Q: A phenylalanine on a target loop lies between two helices of a 94-residue minibinder. The target is a Viral_Rep domain-containing protein from Onchocerca, possibly just one domain of it.

Target sequence: MTTSGNNTSSRAKRWVLTVFDVDNFNSNLIQTIGNGIAYAIIGKETCPTTGRQHLQCFLKFNSPVRFSTLQAKIPRGTHIESAKGTNFQNFKYCSKEAIQEEIGTRPIEPKKRKSEIQ

Starting binder: QEISEEERQRMVRRIRSILSGFDLNEELVNDIIPIFATLGLRSKEGVKIAEREAERIISKAQAQGKISEKTTNQIFSALDFLAEKIIRDYFPNQ

This is the structural model for those sequences.
Amino acid sequence: MTTSGNNTSSRAKRWVLTVFDVDNFNSNLIQTIGNGIAYAIIGKETCPTTGRQHLQCFLKFNSPVRFSTLQAKIPRGTHIESAKGTNFQNFKYCSKEAIQEEIGTRPIEPKKRKSEIQ
Amino acid sequence: QEISEEERQRMVRRIRSILSGFDLNEELVNDIIPIFATLGLRSKEGVKIAEREAERIISKAQAQGKISEKTTNQIFSALDFLAEKIIRDYFPNQ
């Protein structure tokens, strides 16, 4: 029960996705997951040597979402992690290249204290 | 720079986690992981060699009908992402 911890039963408000089925993932899909979206960003990244693409997505929900709920609603093969770091760090990670879509208010860089936001 | 054993094990777990999203049979995953754990964590060039070897293994599985072409292409993109992540995290000055 609690021994294995945070596998498919984990819940979090913030998630990072790496999506390899790039044509079947967008803001419309994200809004169907439930629990309301406080912030989302979908970045599109291209491997410079191969031209192959993937999406880097950061999702912040209004209330916790289970890993299994996410997994059931997003494309197969998507890599799912609970987010680490600040909201701004995750925005920067997902906006390294092109920003495909963004929902909600972009996080602000925490200049003095990490506890100031959220 | 030498990668500590703990960092290597964390990377192996990450590789396994990324590949598990595709429901690949365990034999394929077990063939790919050691390539990255030996070659792919030694240098930027080792990462590129490891990626090419992993792609060869996946291409063979596709040719045998074990993986669809669509899934194969998505796995290739995942291997690109993994290689870029390793290079960024462990070989950033290259």

What surrounds that residue?

A: It is target F20, contacted by binder F22 on helix 1 and Q74, A78 and F81 on helix 4. Helix 1 also meets target G77 and H79, while helix 4 reaches target C47, T50 and R52. All structures and binding changes here are computed, not measured.

Q: Tell me what E55A does to affinity for the target.

A: It leaves predicted affinity about unchanged. Binder E55, on helix 3, loses its salt bridge to target R52, while binder S17 gains a hydrogen bond to target H79. The bridge seems dispensable, perhaps because binder D80 also pairs with that arginine. The starting binder remains the template, the best design so far.

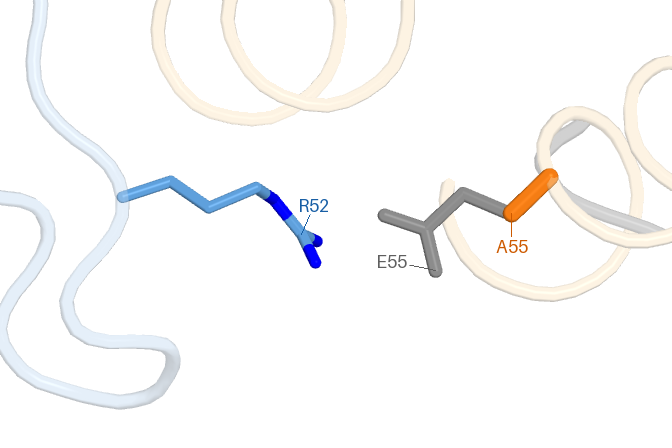
E55A beside target R52, with the old side chain gray, the new one orange and target residues blue. The close-ups each come from a single predicted structure, whose polar contacts are dashed; only those that persist from model to model count as bonds in the text.

Q: Suppose F22Y+E55Q were present. Would this be a poorer binder?

A: Yes, a poorer one, by prediction. Binder Y22 contacts target R76 and G77 but leaves F20, and binder G21 loses its backbone hydrogen bond to target G77. Binder Q55 only grazes target R52. Since E55A is tolerated, tyrosine's added hydroxyl is the likelier culprit.

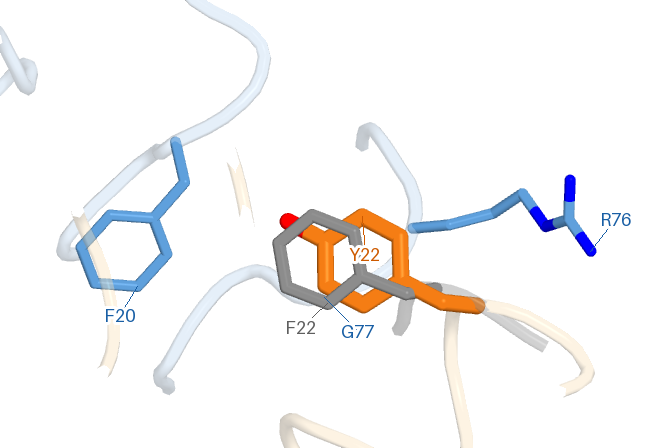
F22Y near target F20, R76 and G77, with the old binder laid onto the new pose.

Q: Can D23W+Q74W be regarded as beneficial for engaging the target?

A: No, it is predicted to be strongly detrimental. Binder loop residue 23 trades its salt bridge with target R76 for packing. Binder W74 still meets target F20 and D21, but binder S77 loses its hydrogen bond to the target Q53 backbone. Lost charge or added bulk could be responsible.

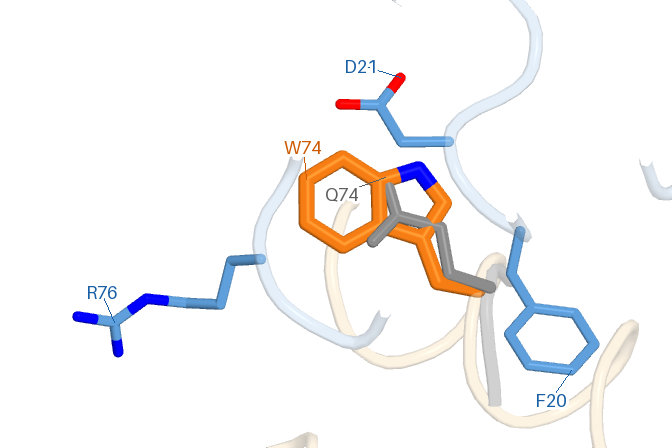
Q74W with target F20, D21 and R76.

Q: Does F76I enhance binding?

A: No, it sharply reduces predicted binding. Binder F76 lies against target R52, whereas the isoleucine design cannot be placed with confidence, so no contacts explain the loss. Branching next to the backbone may suit helix 4 poorly.

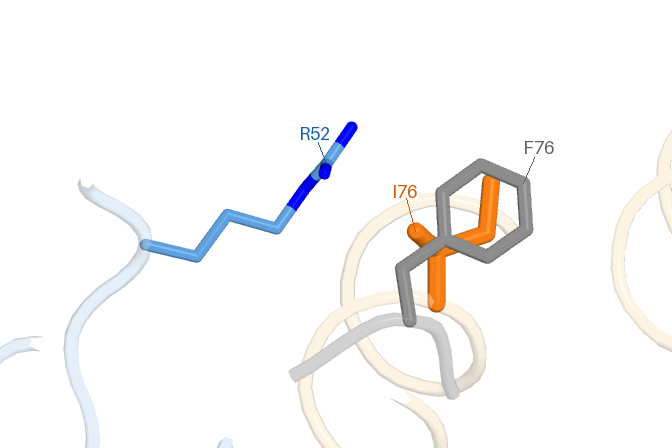
F76I near target R52.

Q: With R14F, would the binder hold on more firmly?

A: Yes, more firmly, in the model. Binder R14, on helix 1, has no lasting target contact, while phenylalanine rests against target H79, plausibly offering the histidine a broad nonpolar face. This design becomes the template.

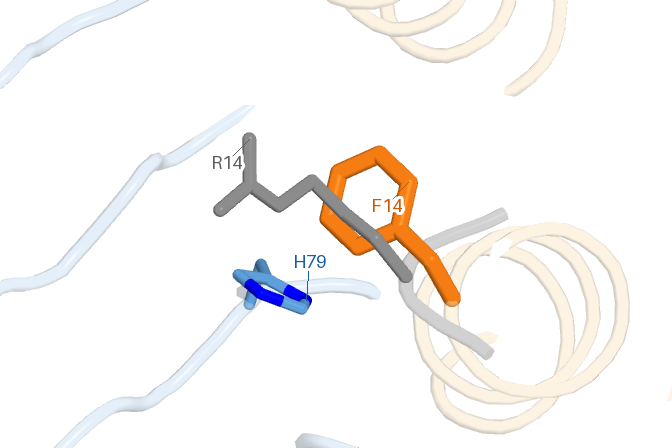
R14F beside target H79.

Q: In what direction, if any, would F14H move binding?

A: Downward, as computed. Histidine still touches target H79, so contact alone is not enough. Its smaller, more polar ring probably makes a poorer partner. Binder F14 stays.

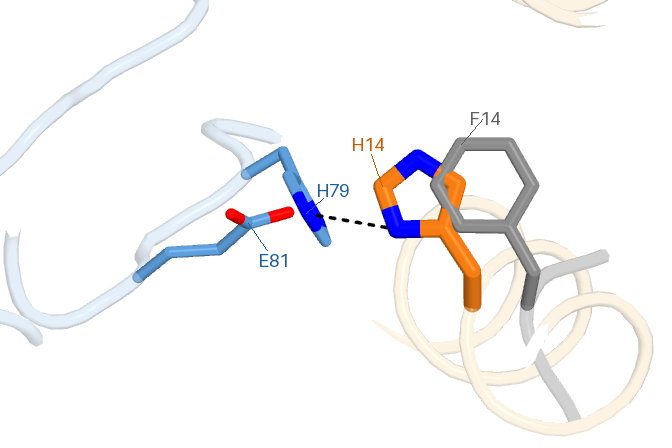
F14H with target H79 and E81.

Q: Tell me what F22L does to affinity.

A: It lowers predicted affinity. Leucine keeps the contacts with target F20 and G77, and binder I18 now reaches F20 too. The contacts do not explain the drop, though a flat ring may fit here better.

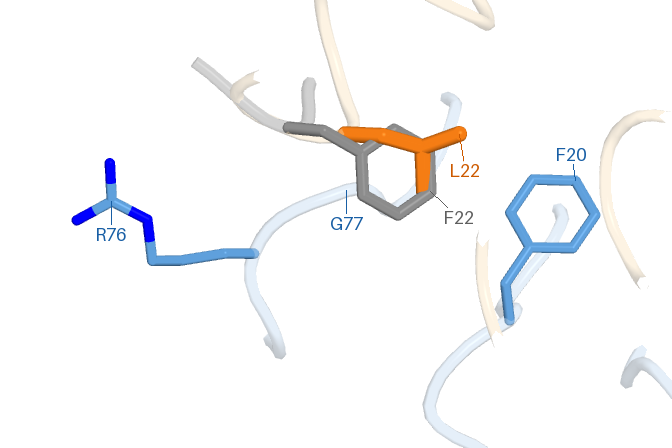
F22L with target F20, R76 and G77.

Q: Suppose D80E were present. Would the binder be poorer?

A: Yes, much poorer, the model says. Glutamate retains packing on target C47 and T50, the hydrogen bond to T50 and the salt bridge to R52. Binder E55 loses its own bridge to R52, but that loss is tolerated in E55A. The extra methylene may strain a closely fitted polar site.

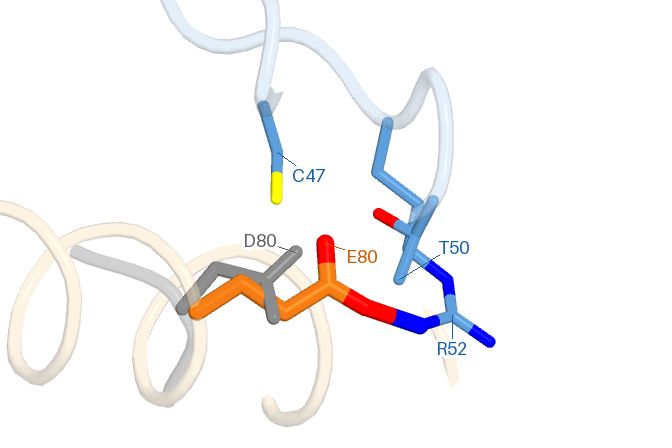
D80E among target C47, T50 and R52.

Q: Can Q74L+S77A be regarded as beneficial?

A: Yes, it is predicted to be beneficial. Binder L74 stays against target D21, giving up glutamine's hydrogen bond to it and its contact with target F20. Binder A77 packs against target F20 and R52, which serine only brushes in the template. Binder F22 leaves target F20, and binder D23 loses its bridge to target R76. Better nonpolar packing and helix propensity may outweigh these losses, but neither replacement can be credited alone. Both join F14 in the template.

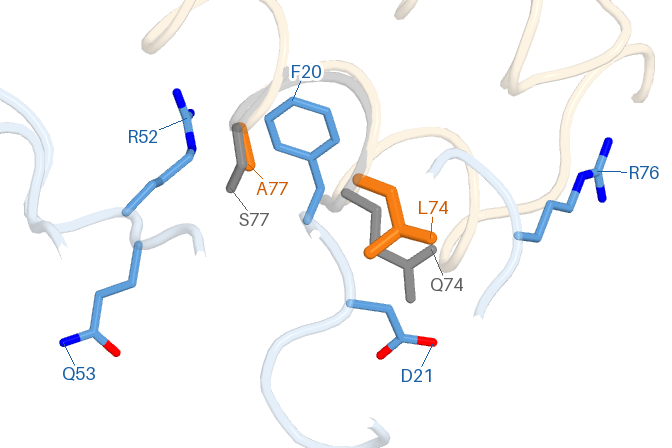
Q74L+S77A with target F20, D21, R52, Q53 and R76.

Q: Does F22H enhance binding?

A: No, it greatly reduces predicted binding. Histidine still meets target G77, but target R76 loses hydrogen bonds to both the backbone of binder residue 22 and binder T71. Binder R88 also approaches the like-charged target K96. A polar ring seems ill suited here.

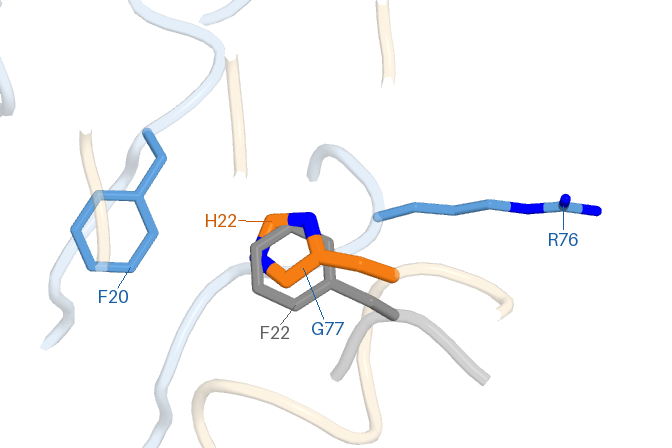
F22H with target F20, R76 and G77.

Q: With E51H+F76L, would the binder hold on more firmly?

A: No, about as firmly as before, by prediction. Binder position 51 makes no stable target contact either way, and binder L76 takes over the packing against target R52. An aromatic ring appears unnecessary there. The template is unchanged.

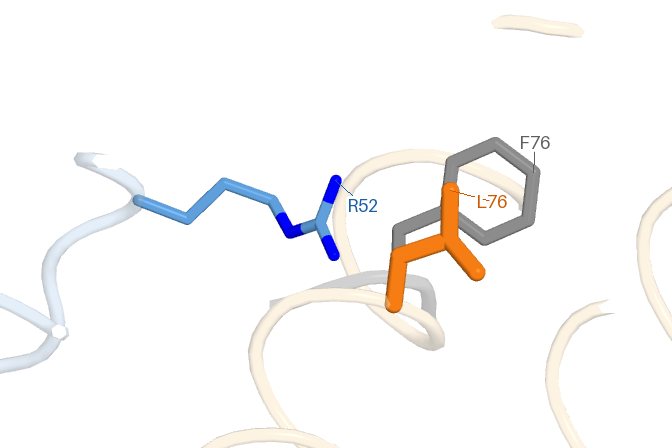
F76L beside target R52.

Q: Which way, if any, would F22H+F81W move binding?

A: Steeply downward, in the model. Binder H22 again loses the backbone hydrogen bond to target R76, although binder D23 regains its bridge to that arginine. Binder W81 keeps target T18, F20 and H54 and adds H79. F22H alone is costly enough to account for the result.

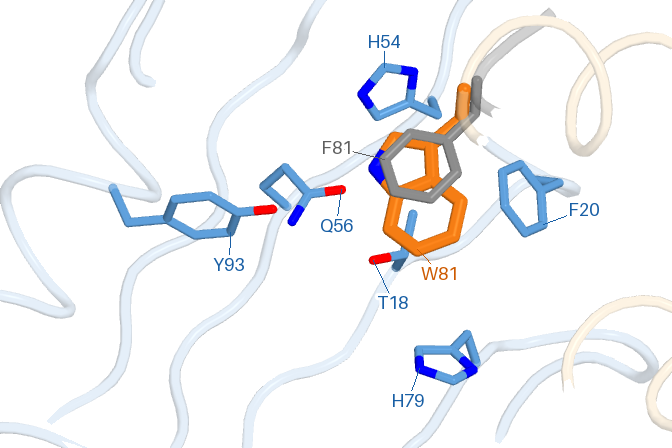
F81W with target T18, F20, H54 and H79.

Q: Tell me what E55V+E84Y does to affinity.

A: It lowers computed affinity. Binder V55 cannot pair with target R52. Binder Y84 keeps target C47, adds P48 and hydrogen bonds to E97, but binder K70 loses its bridge to target D21, and binder R88 presses against target K96. Removing two acids may worsen the charge balance, though the replacements' effects are not separable.

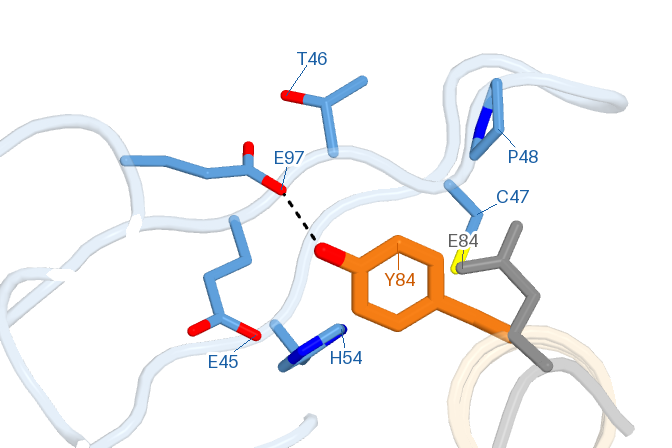
E84Y with target C47, P48 and E97.

Q: Suppose I18V+D89V were present. Would the binder be poorer?

A: Yes, far poorer, as modelled. The pose shifts, and binder residue 18 swaps packing on target H79 for a backbone hydrogen bond. Binder G21 pairs with target I80 instead of G77, and the links from binder F22 to target R76 and binder E55 to target R52 disappear. Binder position 89 has no steady target contact either way, so any effect from it is probably indirect.

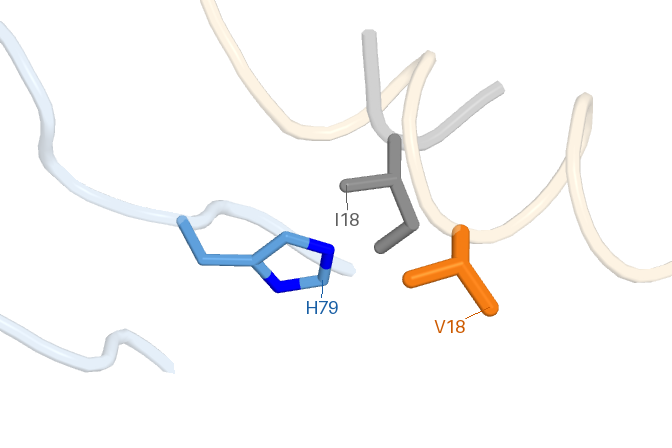
I18V near target H79, with the old binder laid onto the new pose.

Q: Can I18V+F22M be regarded as beneficial?

A: No, it is predicted to be detrimental. Binder V18 stays on target H79, and binder M22 touches target F20 and G77. Target R76 regains its bridge to binder D23 but loses hydrogen bonds to binder residues 22 and 71. Flexible methionine may support this loop less well than phenylalanine.

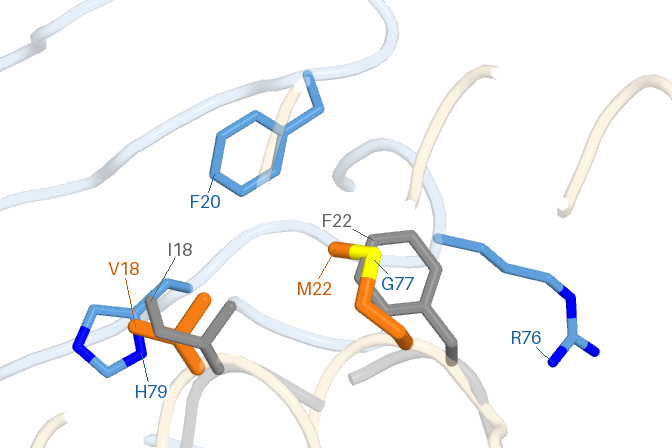
I18V+F22M with target F20, R76, G77 and H79.

Q: Does F76L alone enhance binding?

A: No, predicted binding is essentially unaltered. Leucine packs against target R52 as phenylalanine does. Its contrast with its isomer isoleucine suggests that shape matters more than aromaticity. The template keeps F76.

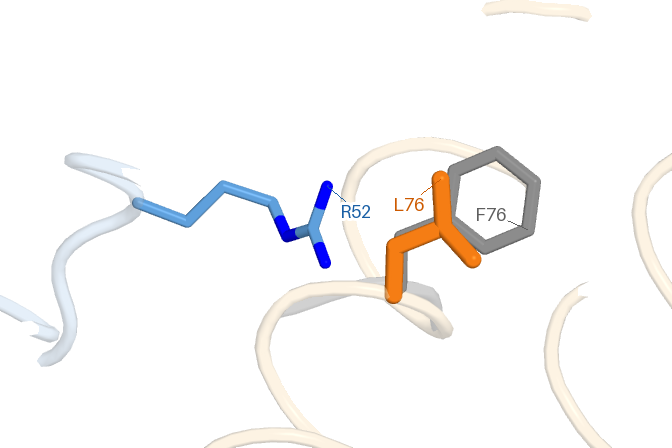
F76L alone beside target R52.

Q: With only F81W, would the binder hold on more firmly?

A: No, about as firmly, by prediction. The larger ring keeps target T18, F20 and H54 and reaches H79 without evident benefit. That supports blaming F22H for the earlier pair's loss. The template keeps F81.

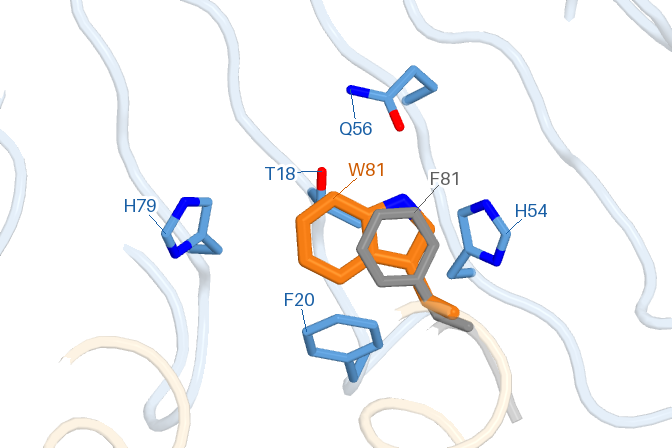
F81W alone with target T18, F20, H54, Q56 and H79.

Q: In what direction, if any, would I18V alone move binding?

A: It is expected to stay about put. Valine keeps target H79, and both it and binder F22 now touch target F20, while binder R88 nears target K96. The earlier losses therefore probably arise from D89V and F22M, alone or in combination with I18V. The template keeps I18.

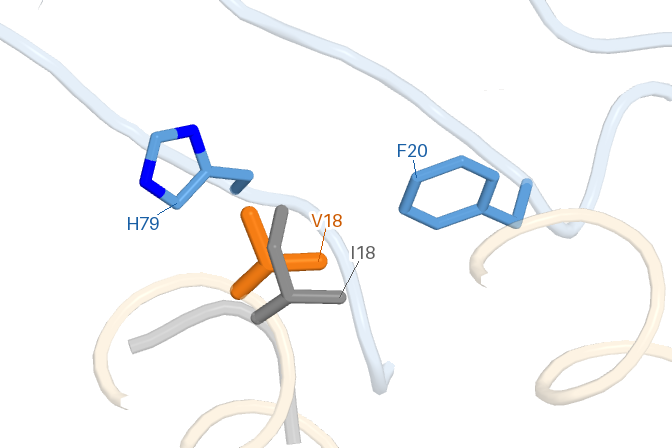
I18V alone with target F20 and H79.

Q: Which design comes out best overall?

A: R14F+Q74L+S77A, which is predicted to bind better than the start, with a confidently modelled interface.

Final binder: QEISEEERQRMVRFIRSILSGFDLNEELVNDIIPIFATLGLRSKEGVKIAEREAERIISKAQAQGKISEKTTNLIFAALDFLAEKIIRDYFPNQ

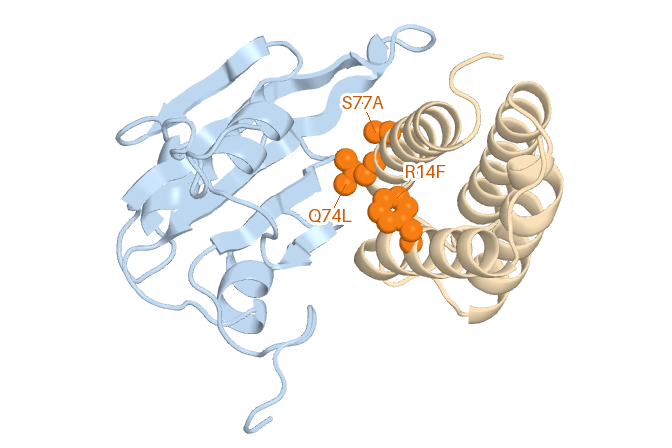
The final complex, with the target pale blue, the binder pale orange and side chains that differ from the start as orange spheres.

Q: What does this target want from a binder?

A: The predictions favor nonpolar packing around target F20, from binder A77, A78 and an aromatic residue at 81, with L74 against target D21. On helix 1 they favor F22 and the G21 backbone against target R76 and G77, and isoleucine or valine at 18 against target H79. Phenylalanine is preferred at binder 14, although its H79 contact is not steady in the final model. Target T50 and R52 are best met by the short acid D80, with phenylalanine or leucine at binder 76. The bridge from binder E55 appears optional.

The predictions disfavor glutamate at binder 80, isoleucine at 76, histidine at 14 and every tested alternative at 22. They also argue against D23W+Q74W, E55V+E84Y and I18V+D89V as pairs.